Designing a small binder for a bacterial MerR family regulator

An arginine stood on a helix in the middle of our site, with parts of the binder gathered around it. It belonged to the target, a bacterial transcriptional regulator of the MerR family. Every structure and every verdict on binding you will meet here was computed, not measured.

The target sequence: MRAEVVHIGEVARRTGLSVHTLRLYERAGLLASEVRRDEAGRRVYSTWDVEWLGNCVKFRASGMPLATISRLARLVREGTGNEAERLEVLREHRRHVITQLARLQDCLDLIDGKVDAYERHLAANGTGEPWQQQPRPDAVTPAP

The starting binder, 90 residues long: PTKEERMAAVMAEMRPLMKEFLPLFYKSEAHDGGGAEDWAKTPKADREALTMLQAQRVAAGDTKLYNEPEIKVLQKIAVLLKEYNRIAAE

The predicted pose of the binder on its target:
């Protein structure tokens, strides 16, 4: 019984990455192991390689820079003993993701308010902008 | 000139070299699948970042994945990238 071998076209299908991107990732050092080739010269990947590339897709989706992924991949290729360095890379990215979540929550709060305002406006058979249902400041008052 | 102007000048020199590199990459790699549409799926900013990473690998002596025309262009990019980073660190 042979270990599963995955060719580059199937890797692209499983990860959602293009074959072009996969080749660039290999050359730029984003893979966590050396890519082997079969007797026909085709790239062969393990299921572990596919899982690693799936993680890269998620890291990219959460805003991790390609240089940071390349650094993490290098640490993994170097083998055991640098786990604290890997952890610090991930901790830094976690802080970044937490910041992004806070920004998205602020955007959601704003959108919720506008949705609510339009729903109230439409329920009152209003037209135009929802703010027209609120008391307006005096048009000739430039104070504060 | 300002720091930002000097960095922009280095980047302006680097961009034509990055454009020169990509056709060399396409020529040297056999396609296992995907067509021209798959090639367009890599965002321009990602292609540039991946090219800079390759230049850094070549500068570090990791040249096994590249042919001589690629190495020549990547070495030029690496010199400019080192200068760019030096200015940024001032």
């Amino acid at each position: 019984m042979r270990a599963e071998v995955v060719h580059i076209g199937e890797v692209a299908r499983r990860t959602g990455l293009s074959v072009h991107t996969l080749r660039l990732y290999e050359r730029a050092g984003l893979l966590a192991s050396e890519v082997r080739r079969d007797e026909a010269g085709r790239r062969v990947y393990s299921t572990w390689d596919v899982e690693w590339l799936g993680n890269c897709v998620k890291f990219r989706a959460s805003g991790m820079p390609l240089a940071t992924i390349s650094r993490l991949a290098r640490l993994v290729r170097e083998g055991t003993g640098n786990e604290a360095e890997r952890l610090e890379v991930l901790r830094e990215h976690r802080r970044h993701v937490i910041t992004q979540l806070a920004r998205l929550q602020d955007c959601l709060d704003l959108i919720d308010g506008k949705v609510d305002a339009y729903e109230r406006h439409l329920a009152a058979n209003g037209t135009g902008e929802p703010w027209q249902q609120q008391p307006r400041p005096d048009a000739v008052t430039p104070a504060p | 000139p300002t720091k930002e102007e000097r960095m922009a000048a280095v980047m302006a020199e680097m961009r034509p070299l990055m454009k020169e590199f990509l056709p060399l990459f396409y020529k040297s790699e056999a396609h296992d699948g995907g067509g021209a549409e798959d090639w367009a799926k890599t965002p321009k900013a990602d292609r540039e970042a991946l090219t800079m990473l390759q230049a850094q690998r070549v500068a570090a002596g990791d040249t096994k994945l590249y042919n001589e025309p690629e190495i020549k262009v990547l070495q030029k990019i690496a010199v400019l990238l080192k200068e760019y980073n030096r200015i940024a660190a001032e």

That arginine was Arg27. On one side of it, the target offered His20 and the charged group of Arg23, Arg37 and Arg43. On the other lay a nonpolar patch of Leu24, Tyr25, Ala28 and Leu66, bordered by Arg60. Each trial made one or two swaps in the current lead, the best binder up to that point.

1. We began with Thr42→Asn in a binder loop and Asp46→Gly in helix 3. The modelled interaction became far weaker, with no reliable placement of the binder. Thr42 had hydrogen-bonded to target His20 and Thr21, while Asp46 had formed a salt bridge with Arg60 and rested against Leu66. Either loss could have been responsible.

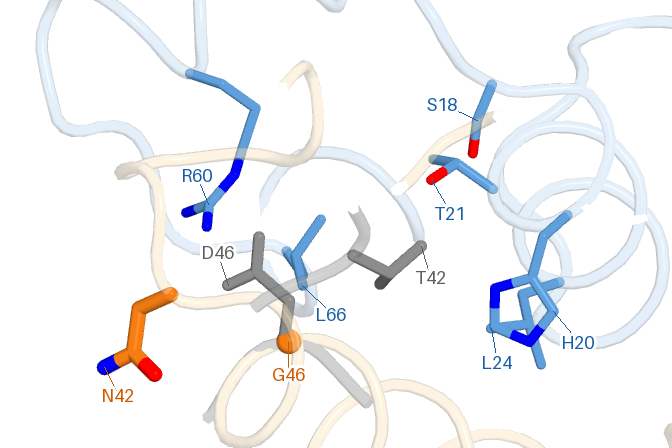
Thr42→Asn and Asp46→Gly laid onto the earlier pose near target His20, Thr21, Arg60 and Leu66, with old side chains gray, new ones orange and target residues blue. These views use one predicted model apiece and draw its polar contacts as dashes; a bond that most other predictions lack is treated as absent in the text.

2. Arg57→Lys, in helix 3, left the modelled interaction about as strong, so the lead stood. The arginine had hydrogen-bonded to the target backbone at Glu26 and Arg27 and touched Ala28 and Gly29. Lysine kept the Arg27 bond and the Ala28 contact, which suggests that another long, positive donor could do the job.

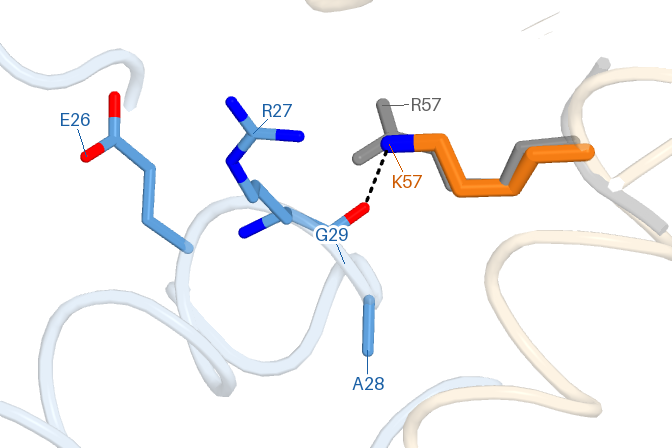
Arg57→Lys beside target Glu26, Arg27, Ala28 and Gly29.

3. Next came Leu50→Lys in helix 3 with Glu70→Ser in helix 4. The modelled interaction weakened sharply, and no dependable pose emerged. Leu50 had nestled among target Leu24, Tyr25, Ala28 and Leu66, while Glu70 had paired with Arg27. Burying a charge and removing a salt bridge were both plausible costs.

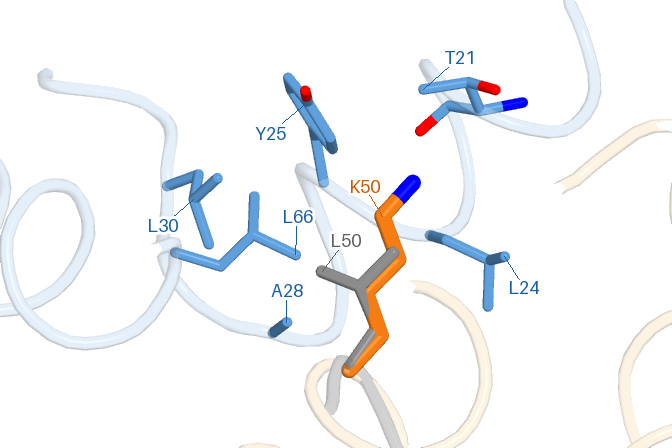
Leu50→Lys laid onto the earlier pose among target Leu24, Tyr25, Ala28 and Leu66.

4. Tyr26→Asn and His31→Gly, both in helix 1, made no real difference to the modelled interaction and were set aside. Tyr26 had leaned on target His20, which asparagine only grazed. Position 31 had no lasting contact either way. The tyrosine ring seemed dispensable.

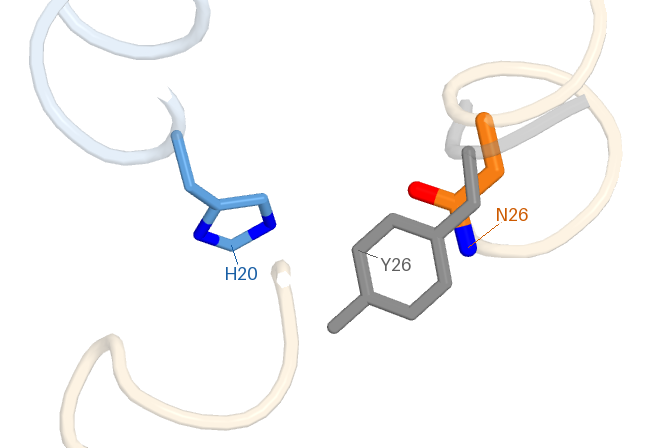
Tyr26→Asn beside target His20.

5. With Ala30→Glu, also in helix 1, the modelled interaction held level and the lead stayed. Neither side chain engaged the target steadily. An extra acid apparently earned nothing without a partner, even facing a site rich in arginine.

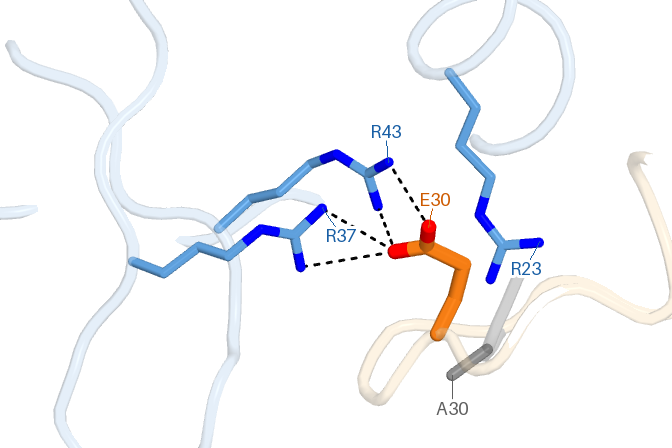
Ala30→Glu with target Arg23, Arg37 and Arg43.

6. Gln54→Leu, in helix 3, made the modelled interaction weaker. Leucine still lay against target Arg27 and Ala28 but could not offer glutamine's hydrogen bond to Arg27. Contacts appeared elsewhere, yet binder Leu50 lost Ala28, Leu53 lost Ser70 and Phe25 lost His20. Perhaps the branched side chain unsettled the surrounding packing.

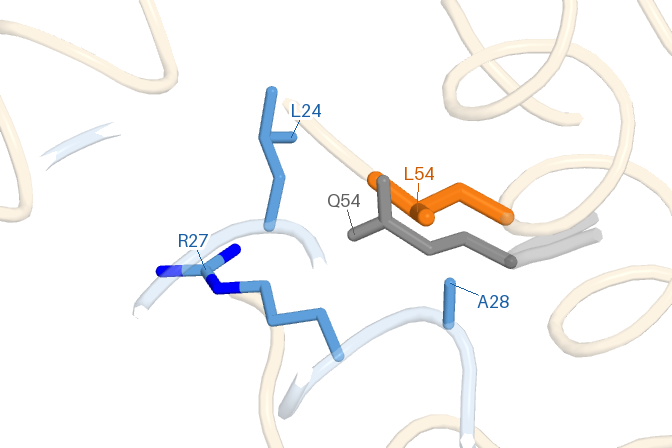
Gln54→Leu beside target Leu24, Arg27 and Ala28.

7. Arg47→Thr, in helix 3, made the modelled interaction stronger and gave us a new lead. Arginine had only brushed target His20, and threonine only brushed Leu24, so local contacts explained little. Elsewhere, binder Asp32 gained a salt bridge to Arg37, and Leu65 reached Glu26. Shedding a positive charge may have suited this positive surface.

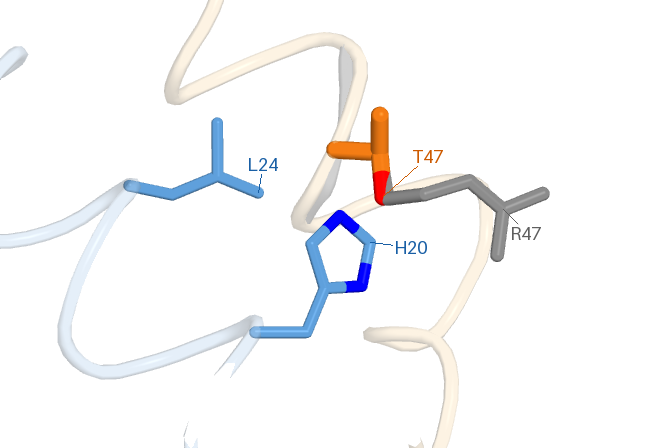
Arg47→Thr near target His20 and Leu24.

8. Asp32→Ala in helix 1, together with Glu70→Asp in helix 4, left the modelled interaction much weaker. Alanine touched target Arg23 but gave up the salt bridges to Arg37 and Arg43. The shorter acid at 70 still reached Arg27. That cast suspicion on position 32, though the swaps were not separated.

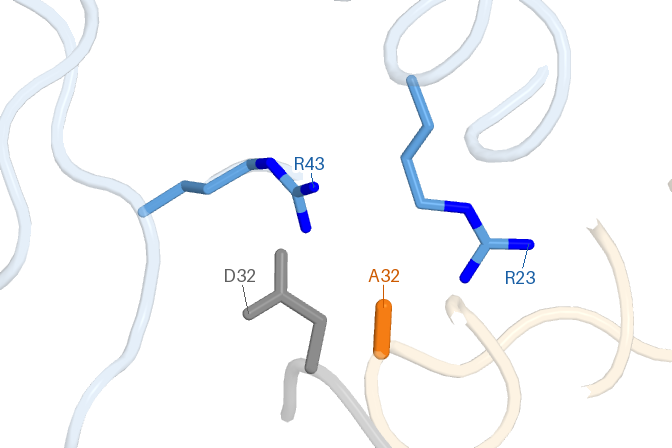
Asp32→Ala near target Arg23 and Arg43, with the old binder laid onto the new pose.

9. Then came Asp32→Glu in helix 1 and Gln54→Met in helix 3. The modelled interaction strengthened, and both were carried forward. The longer acid kept target Arg37 and Arg43 and added Arg23. Methionine lay against Arg27 and Ala28 without glutamine's hydrogen bond, while binder Ser28 picked one up with Arg27. Extra reach or flexible packing could each have helped.

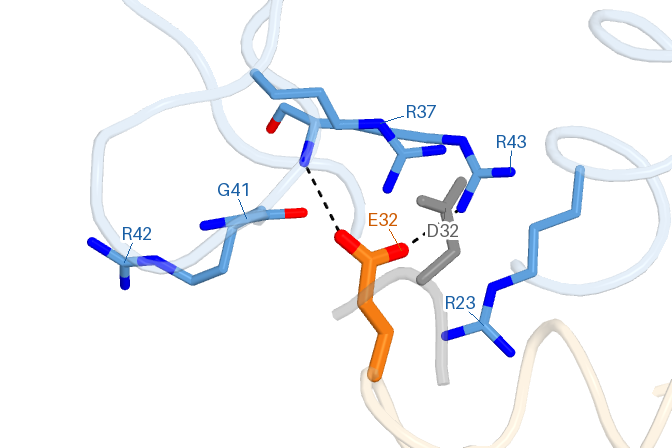
Asp32→Glu near target Arg23, Arg37 and Arg43, with the old binder laid onto the new pose.

10. Trp39→Glu in helix 2 and Tyr66→Phe in a loop produced a stronger modelled interaction, and both entered the current lead. Glutamate touched target His20, as tryptophan had. Phenylalanine stayed against Arg27 but lacked the hydroxyl that had bonded to its backbone. Binder Met54 now also reached Leu24. The gain may have come from that packing or from added negative charge, and neither swap could claim it alone.

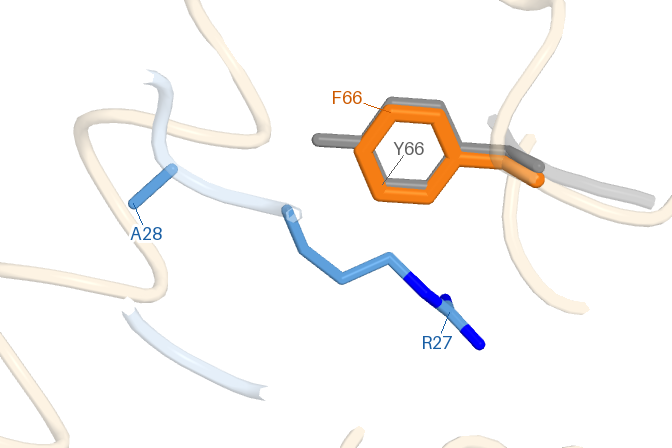
Tyr66→Phe beside target Arg27 and Ala28.

11. After Gly33→Glu, in a binder loop, the modelled interaction was essentially unchanged, and glycine stayed. Both residues hydrogen-bonded to target Arg23 through their own backbone, a contact that needs no particular side chain.

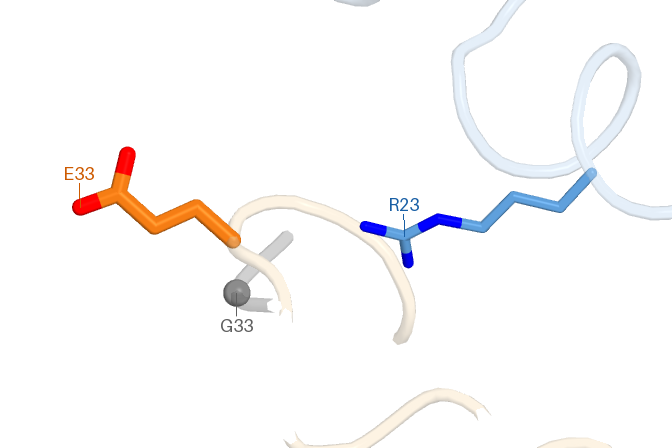
Gly33→Glu beside target Arg23.

12. Asp38→Glu, in helix 2, neither strengthened nor weakened the modelled interaction appreciably, so it was dropped. Aspartate had skimmed target Ser18, Val19 and His20, and glutamate skimmed only His20. Lengthening this peripheral acid found it no firm partner.

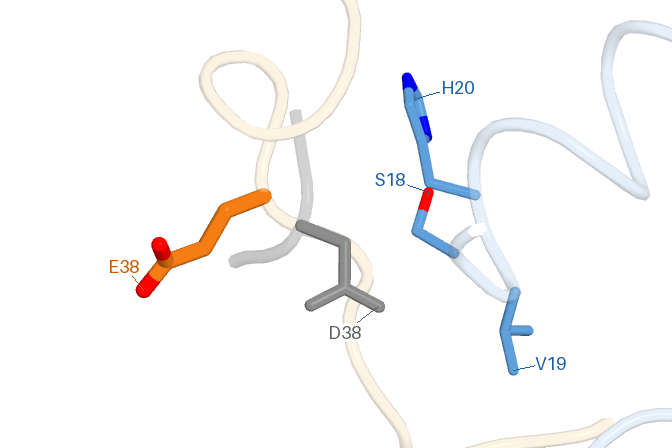
Asp38→Glu near target Ser18, Val19 and His20.

13. Tyr26→His in helix 1 came with Leu53→Ser in helix 3, and the modelled interaction got weaker. Histidine preserved the contact with target His20. Leu53 had covered target Ala28, Leu66, Ala67 and Ser70, whereas small, polar serine reached only Ala28. Since position 26 had tolerated asparagine, the lost leucine was the likelier cause.

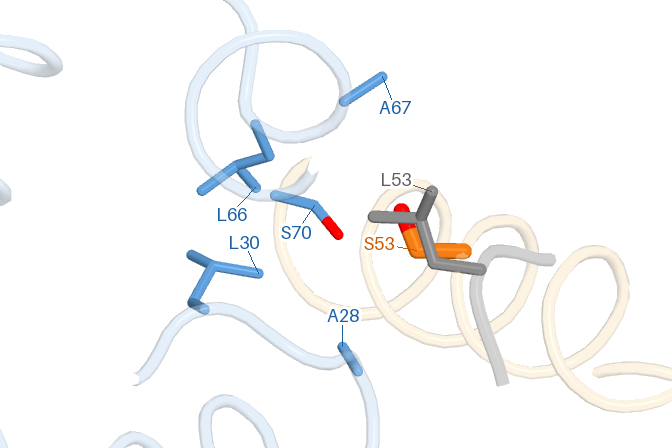
Leu53→Ser among target Ala28, Leu66, Ala67 and Ser70.

14. Glu39→Phe in helix 2 and Leu65→Phe in a loop weakened the modelled interaction. Position 39 still touched target His20. Phe65 kept its backbone hydrogen bond to Arg27 but lost leucine's snug contact with Glu26 and Arg27. A poorly fitting ring or the lost charge might have been responsible, and a new salt bridge from binder Lys64 to target Glu34 did not compensate.

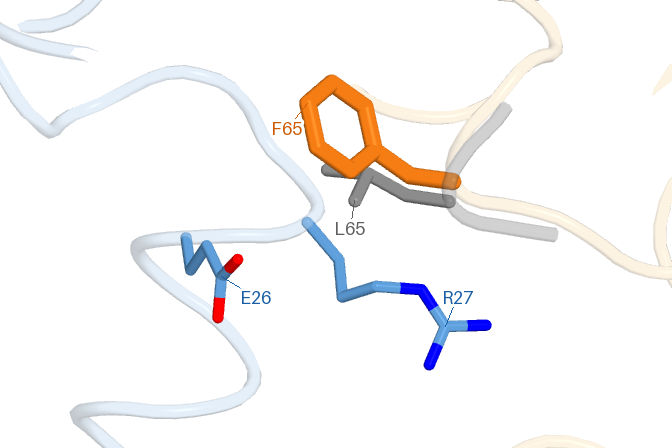
Leu65→Phe beside target Glu26 and Arg27.

15. Asp46→Gly returned in helix 3, this time alone, and the modelled interaction was far weaker. Glycine lost the salt bridge to target Arg60 and hardly met Leu66, while binder Thr42 lost its bond to Thr21. Glycine may also have loosened the helix. This swap by itself could plausibly account for the first trial's result.

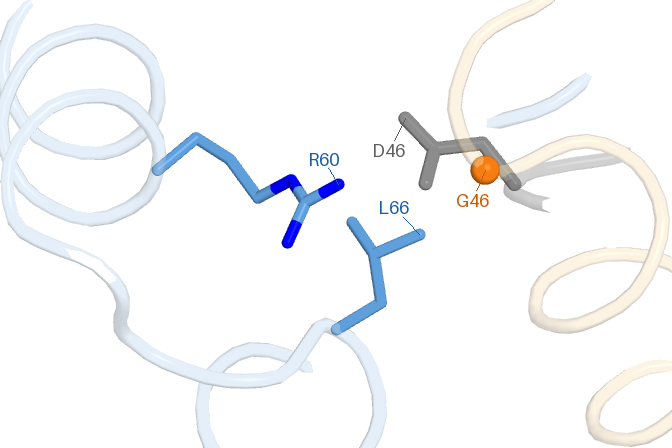
Asp46→Gly near target Arg60 and Leu66.

16. With Glu32→Asp in helix 1 and Glu39→Asn in helix 2, the modelled interaction stayed much the same, as did the lead. Asparagine still touched target His20, but Asp32 made no steady contact, giving up the links to Arg37 and Arg43. The contacts did not explain why this cost so little, which should make us cautious about calling those salt bridges essential.

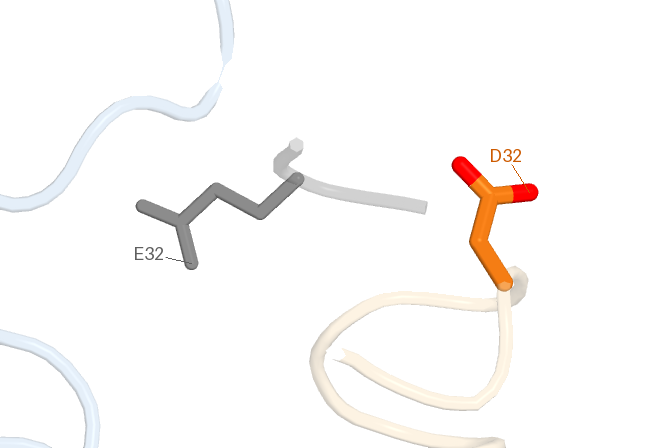
Glu32→Asp with the old binder laid onto the new pose and no target residue close enough to draw.

17. Glu39→His in helix 2 and Ala49→Met in helix 3 brought no clear change in the modelled interaction, and neither was kept. Histidine maintained the contact with target His20. Methionine settled against Leu66, which alanine had scarcely reached, but binder Leu53 lost Ala28. One contact may simply have replaced another.

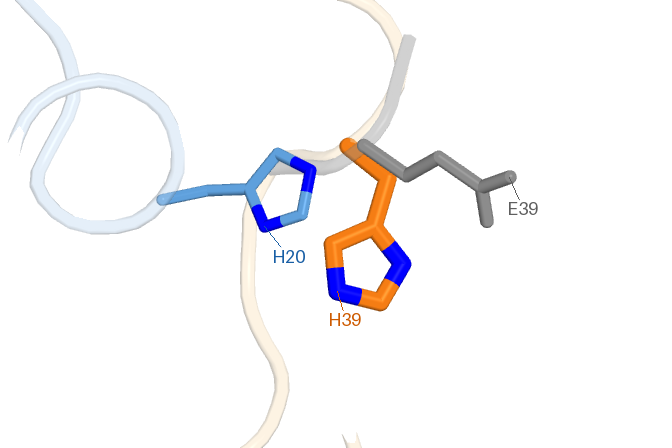
Glu39→His beside target His20.

18. Asp38→Pro in helix 2, paired with Arg57→Glu in helix 3, made the modelled interaction much weaker. Proline lost the faint contacts around target His20 and may have strained its helix. Glutamate could not donate arginine's hydrogen bonds to the target backbone at Glu26 and Arg27. Removing the like charge near target Arg77 was evidently not enough to offset the pair's costs.

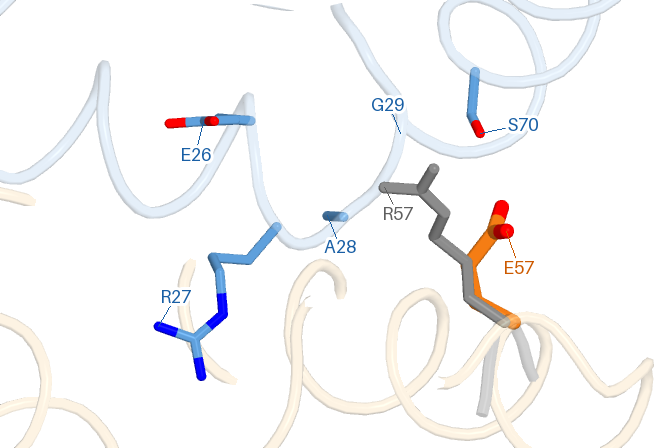
Arg57→Glu near target Glu26, Arg27, Ala28 and Gly29.

19. Glu32→Tyr in helix 1 and Met54→Ile in helix 3 weakened the modelled interaction greatly. Tyrosine lost the salt bridges and only grazed target Arg37 and Gly41. Isoleucine kept Arg27 and Ala28 but missed Leu24, while binder Leu50 lost Ala28 and Leu53 lost Ser70. Those last losses had also followed leucine at 54, hinting at a problem with branching, though tyrosine may have shared the blame.

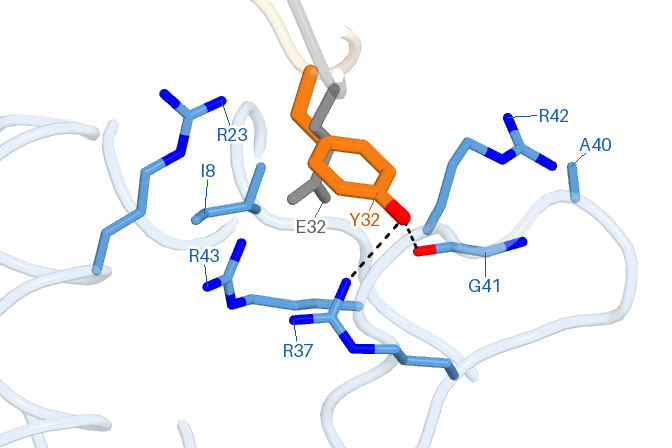
Glu32→Tyr near target Arg23, Arg37, Gly41 and Arg43.

The best design overall was therefore the lead from trial 10, carrying Asp32→Glu, Trp39→Glu, Arg47→Thr, Gln54→Met and Tyr66→Phe. Its modelled interaction was far stronger than that of the starting binder, and its interface was predicted with confidence.

The final sequence: PTKEERMAAVMAEMRPLMKEFLPLFYKSEAHEGGGAEDEAKTPKADTEALTMLMAQRVAAGDTKLFNEPEIKVLQKIAVLLKEYNRIAAE

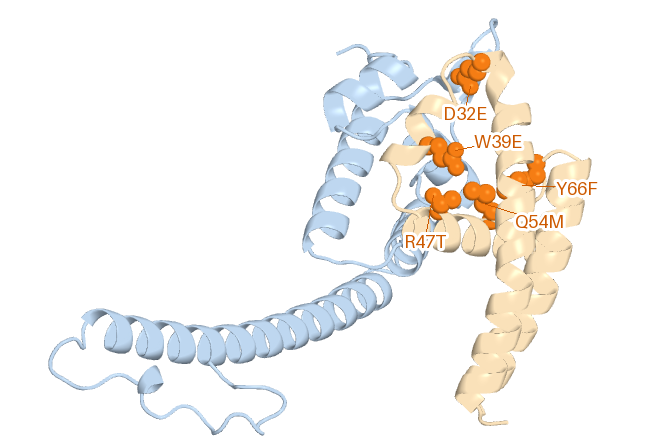
The whole final complex, with the target pale blue, the binder pale orange and the side chains that differ from the start as orange spheres.

So what did this target want from a binder? The predictions favored an acid at binder position 46, facing target Arg60, with leucines at 50 and 53 covering the nonpolar patch. At 54 they favored an unbranched side chain such as methionine, and at 57 a positive hydrogen-bond donor aimed at the target backbone.

Around target Arg27, the favored arrangement combined packing from binder Phe25, Leu65 and Phe66 with salt bridges from Glu29 and Glu70. They also favored an acid at 32, even when its salt bridges were not steady, and threonine over arginine at 47. Positions 26 and 39, beside target His20, accepted several polar side chains.

The clearest things to avoid in these predictions were glycine at 46 and leucine at 54. Paired swaps also warned, less certainly, against polar or charged residues at 50 and 53, isoleucine at 54, an acid at 57, a ring at 65 and an uncharged residue at 32.